# Fitting a nanobody to a PqqD family protein

This site on a PqqD family protein posed a mixed chemical problem: exposed backbone groups needed hydrogen-bond partners, while nearby helices interspersed greasy side chains with charged ones. Substitutions in a nanobody were tried in turn, each variant being compared with the best design so far, the incumbent. All structures and effects on binding were computed predictions, not measurements.

Target sequence: MRIKEGFTLLNVCGESIVVAEGETNIDFNNILSLSESACFLWENIKDKDFTVDTLASLLTNEYEVTYEVAKNDAQVFINHLQDMKIII

Starting nanobody: EVQLQASGGGLVQPGGSLRLSCAASGITVSDNLMSWYRQAPGKQREVVATILKSGATFYQDSVEGRFTISRDMAKNTVYLQMNSLKPEDTAVYFCNAQVTERLLAIYWGQGTQVTVSS

Numbering is sequential along each chain, not an antibody scheme. Residues belong to the binder unless marked as the target's.

## Ser54→Gly + Leu104→Lys + Ile106→Gln

This variant brought a predicted loss in affinity and could not be placed reliably. In CDR3, Leu104 had packed against target Leu32 and His80, and Ile106 against target His80 and Met84, while CDR2's Ser54 only grazed the target. Polar replacements may have spoiled that packing, but no substitution was isolated. The starting design stayed.

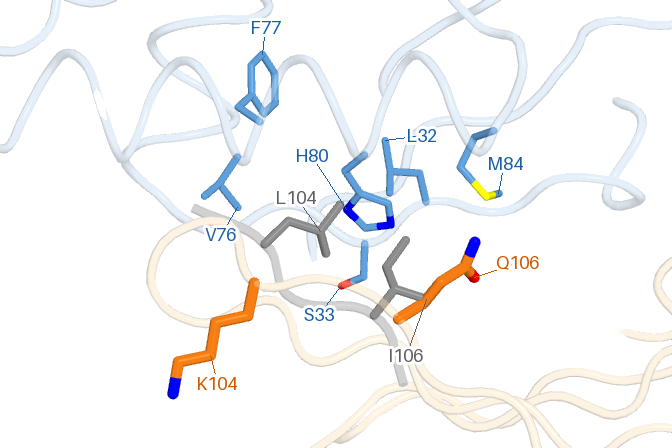
Leu104→Lys and Ile106→Gln near target Leu32, His80 and Met84, with old side chains gray, new ones orange and target residues blue. Throughout, dashed lines are the polar contacts of just the one model drawn; only those that persist from model to model count as bonds in the text.

## Thr50→Ala

Engineered into the incumbent, this CDR2 substitution tightened predicted binding and was carried forward. Both side chains touched target Ile31, but framework Val47 now gained a backbone hydrogen bond with target Asn29, and Tyr37 reached target Met84. The smaller residue probably let the framework settle closer.

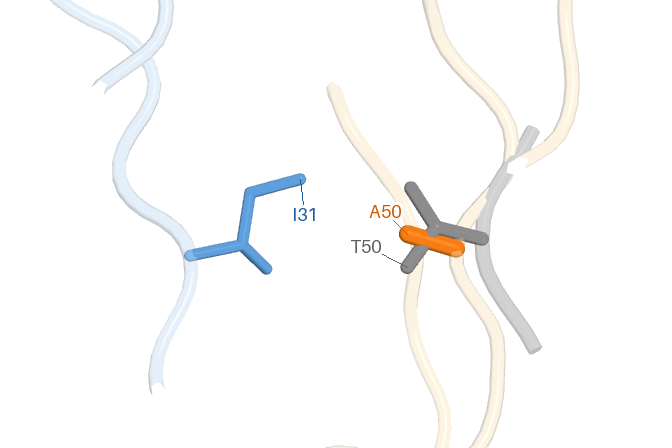
Thr50→Ala beside target Ile31.

## Ile106→Gly

The glycine variant was predicted to bind far less tightly and was dropped. Ile106 had packed against target His80 and Met84 and hydrogen-bonded to that histidine through its backbone. With glycine no reliable pose emerged, plausibly because hydrophobic cover was lost and the loop loosened.

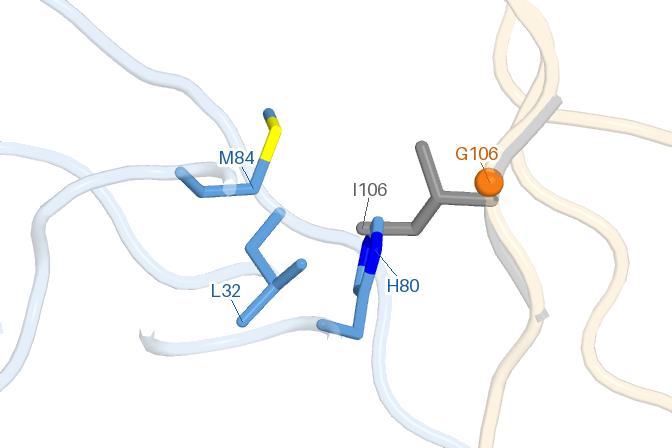
Ile106→Gly near target Leu32, His80 and Met84.

## Leu104→Thr

Here the computed result was a gain in affinity, making a new incumbent. Threonine kept leucine's contact with target Phe77 and added a hydrogen bond to the backbone of target Ser33. Its methyl and hydroxyl apparently suited this half-greasy, half-polar spot, although Leu103 lost a backbone hydrogen bond to target Ser35.

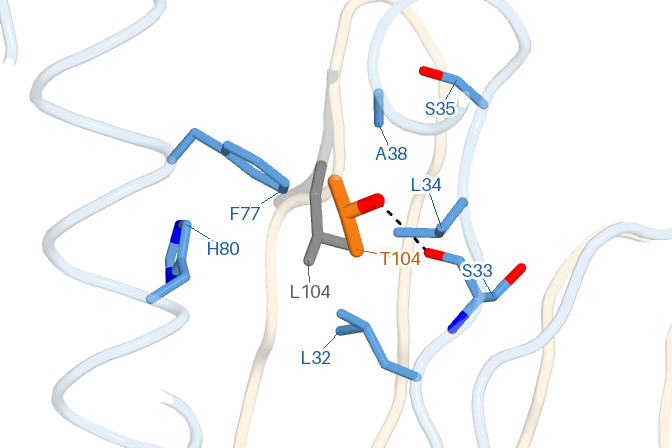
Leu104→Thr among target Ser33, Ser35 and Phe77.

## Phe58→Leu

This CDR2 substitution preserved modelled binding and was not adopted. Phenylalanine had rested on target Ile17, whereas leucine met target Phe28. Trading one hydrophobic contact for another suggested that the ring was dispensable.

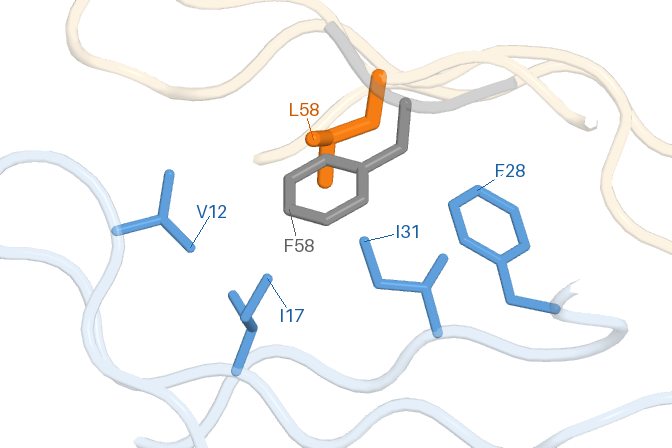
Phe58→Leu near target Val12, Ile17, Phe28 and Ile31.

## Ser54→Pro

The proline variant was expected to bind about as tightly as the incumbent, which stayed. Serine had touched target Cys13 and hydrogen-bonded to target Glu15. Proline packed against both without those bonds, so they seemingly contributed little overall.

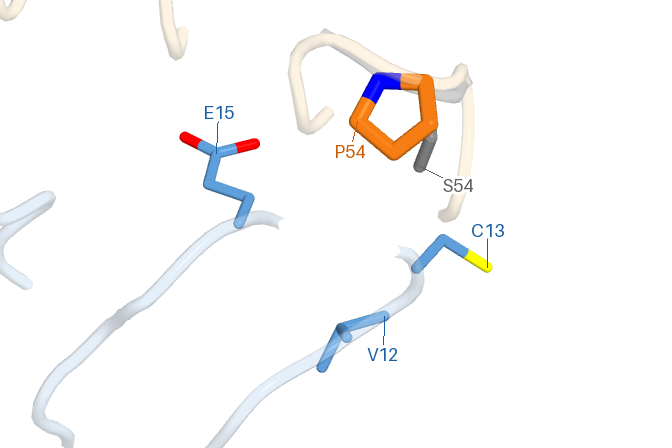
Ser54→Pro beside target Val12, Cys13 and Glu15.

## Leu33→Met + Glu101→Asp + Ala105→Leu

Together these gave a predicted gain in affinity, and all were kept. In CDR1, flexible Met33 added target Leu32 to the existing contacts with target Ile31 and Ser33. In CDR3, Asp101 brushed target Ser35 where glutamate had no steady partner, and Leu105 grazed target Val76 as well as His80. Leu103 also regained its backbone hydrogen bond. The credit could not be divided.

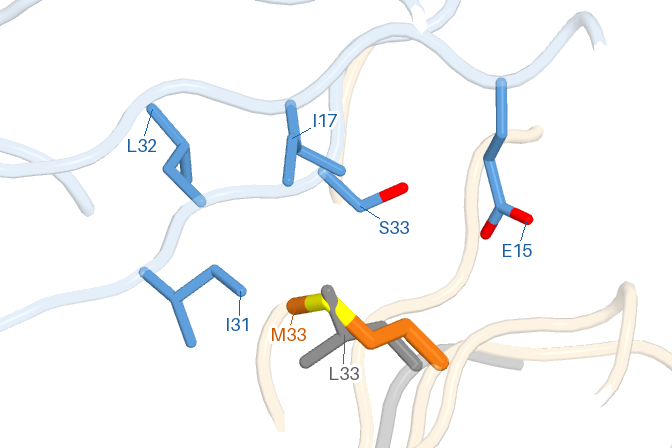
Leu33→Met near target Ile31, Leu32 and Ser33.

## Thr100→Met

Placed in the incumbent's CDR3, methionine loosened predicted binding and was discarded. Both residues lay along target Ser33, Leu34 and Ser35. Leu103 lost its backbone hydrogen bond, but that had also happened in an improved variant, so the contacts did not settle the cause.

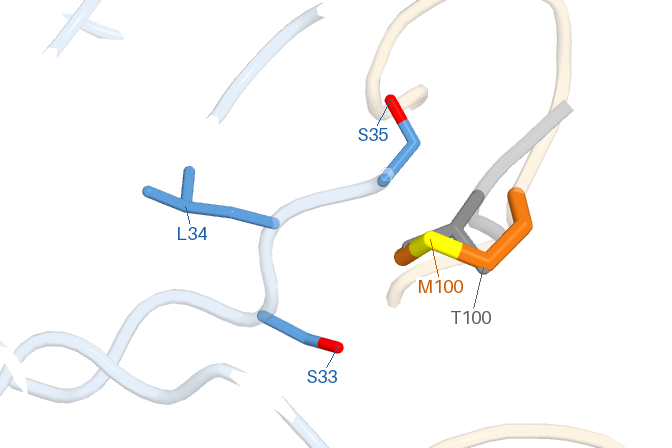
Thr100→Met along target Ser33, Leu34 and Ser35.

## Leu52→Ala

This CDR2 variant bound about as tightly in the model and was not kept. Leucine had packed on target Val12 and Ile17, while alanine merely skimmed target Glu15 and Ile17. A new contact between Phe58 and target Ile31 may have compensated.

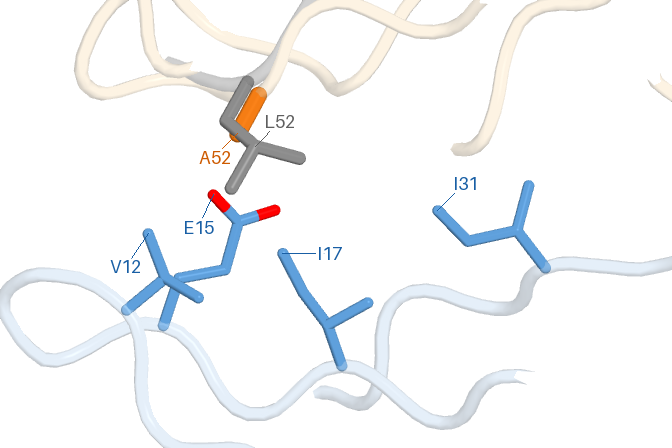
Leu52→Ala near target Val12, Glu15, Ile17 and Ile31.

## Tyr59→Trp

Predicted affinity was essentially unchanged, and tyrosine stayed. Either ring only brushed target Phe28, so extra aromatic surface at this edge of CDR2 apparently had little to cover.

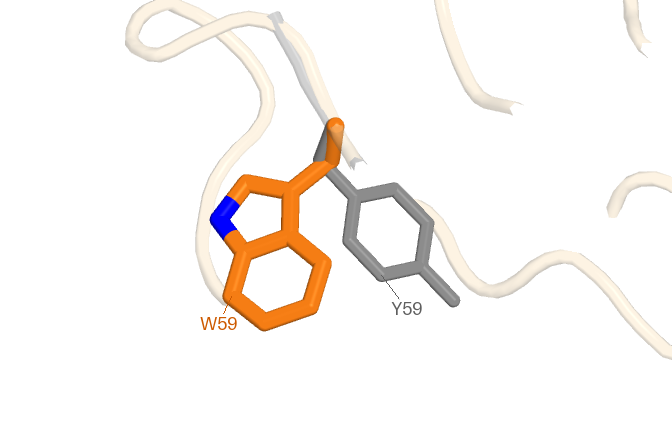
Tyr59→Trp, with no target residue close enough to be drawn.

## Thr104→Asn

Asparagine sharply loosened modelled binding and was rejected. It kept the hydrogen bond to the target's Ser33 backbone and added bonds to target Ser35 and His80, but gave up packing on target Phe77. Nearby Arg102 lost its backbone bonds to target Ser35 and Ser37. The added polar contacts seemingly could not repay the lost packing and disturbed loop.

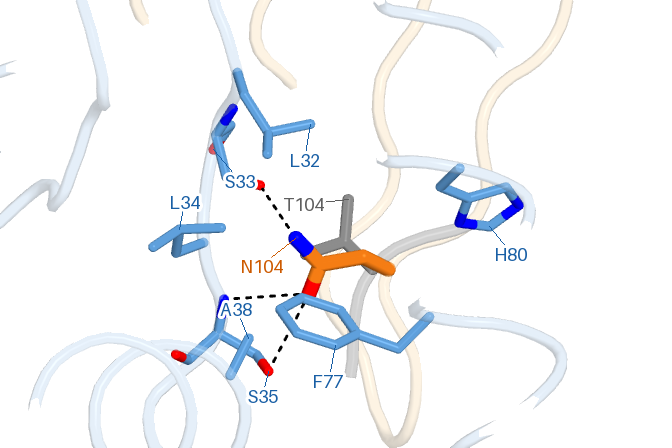
Thr104→Asn among target Ser33, Ser35, Phe77 and His80.

## Leu52→Asn

This variant was predicted to bind far less tightly, lacked a dependable pose and was dropped. Since alanine had been tolerated, losing leucine's bulk was an unlikely explanation. More plausibly, a polar amide was costly beside hydrophobic target Val12 and Ile17.

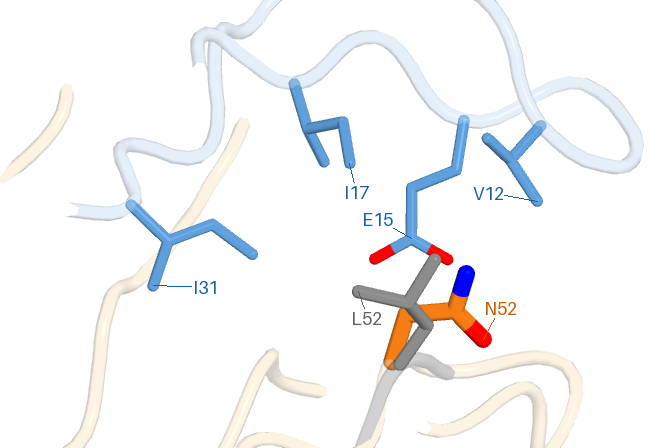
Leu52→Asn, laid onto the earlier design's pose, near target Val12, Glu15 and Ile17.

## Thr104→Ile + Leu105→Pro + Ile106→Met

The combination produced a large computed loss in affinity and was set aside. Ile104 packed on target Leu32, Leu34 and Ala38 but lacked threonine's bond to target Ser33 and its Phe77 contact. Pro105 only grazed target His80, and Met106 kept isoleucine's packing without its backbone bond. Framework Arg45 also lost its salt bridge to target Asp83. The loop may have shifted, though no single culprit was established.

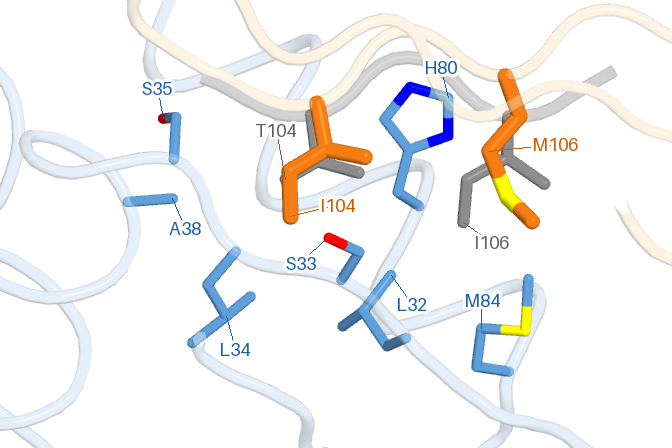
Thr104→Ile and Ile106→Met near target Leu32, Leu34, His80 and Met84.

## Leu103→Val

Shortening this CDR3 side chain weakened predicted binding, so leucine stayed. It had reached between the target's helices to Ser37, Ala38, Leu41, Leu59, Asp73 and Phe77. Valine touched only target Asp73 and Val76, probably leaving that pocket underfilled.

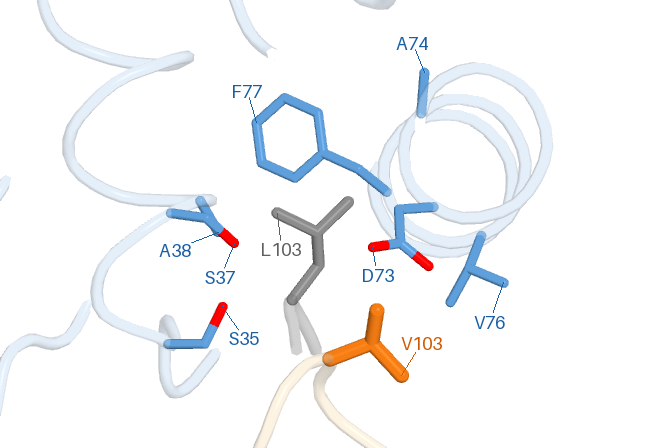
Leu103→Val near target Ala38, Asp73, Val76 and Phe77.

## Ala56→Gly

The glycine variant was expected to bind about as tightly and was not adopted. Alanine, in CDR2, had only skimmed target Val12, and glycine made no steady contact, so the methyl apparently mattered little.

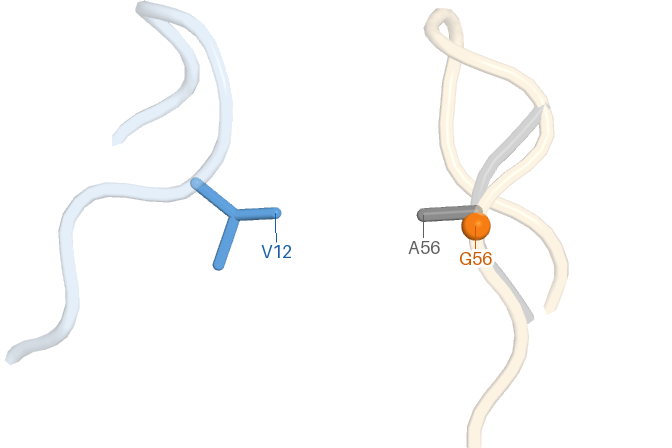
Ala56→Gly near target Val12.

## Arg102→Phe

This CDR3 variant showed a predicted gain in affinity and became the incumbent. Arginine's salt bridge to target Asp73 disappeared, but the backbone bonds to target Ser35 and Ser37 survived, and the ring added packing on target Leu59, Tyr63 and Val65. Covering that patch probably outweighed the ion pair, although Gln60 and Asp61 also gained contacts with target Asp27.

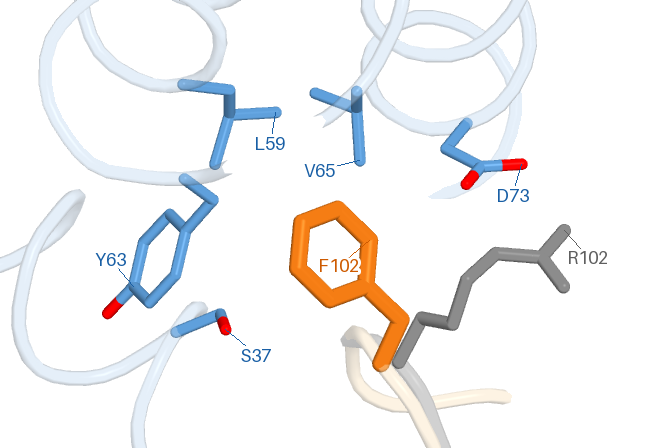
Arg102→Phe among target Leu59, Tyr63, Val65 and Asp73.

## Tyr59→Phe + Thr100→Ile + Leu103→Phe

These substitutions greatly loosened modelled binding and were rejected. Phe59 lost its faint contact with target Phe28, while Ile100 and Phe103 touched the same target residues as their predecessors. Framework contacts with target Met84 and Asp27 disappeared. Crowding in CDR3 may have tilted the binder, but the responsible substitution remained unknown.

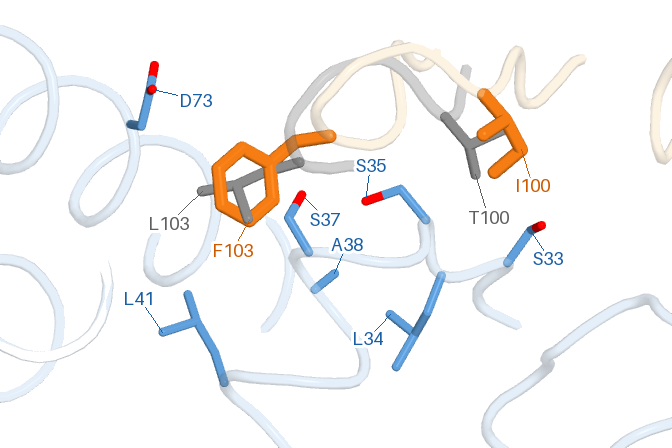
Leu103→Phe and Thr100→Ile near target Ser33, Ser35, Ala38 and Leu41.

## The best design

The final incumbent carried Leu33→Met + Thr50→Ala + Glu101→Asp + Arg102→Phe + Leu104→Thr + Ala105→Leu. It was predicted to bind far better than the start, with a confidently modelled interface.

Final nanobody: EVQLQASGGGLVQPGGSLRLSCAASGITVSDNMMSWYRQAPGKQREVVAAILKSGATFYQDSVEGRFTISRDMAKNTVYLQMNSLKPEDTAVYFCNAQVTDFLTLIYWGQGTQVTVSS

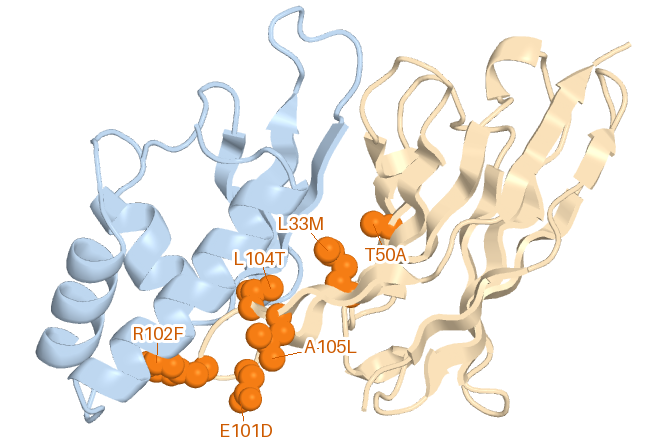
The final complex, with the target pale blue, the binder pale orange and side chains that differ from the start as orange spheres.

## What this target wants

The predictions favored a CDR3 that combined hydrophobic packing with backbone hydrogen bonds. That meant an aromatic ring at 102 against target Leu59, Tyr63 and Val65, leucine at 103 between the helices, and isoleucine at 106 over target His80 and Met84. Threonine suited 104, where it could both bond to the target's backbone and touch its Phe77, and beat methionine at 100.

Outside CDR3, the models favored small alanine at 50 against target Ile31 and a nonpolar residue at 52. Met33, Gln98 and the framework also contacted the target but were never tested alone. Positions 54, 56, 58 and 59 tolerated the single substitutions tried. The choices to avoid, by these predictions, were asparagine at 52 or 104, methionine at 100, valine at 103 and glycine at 106.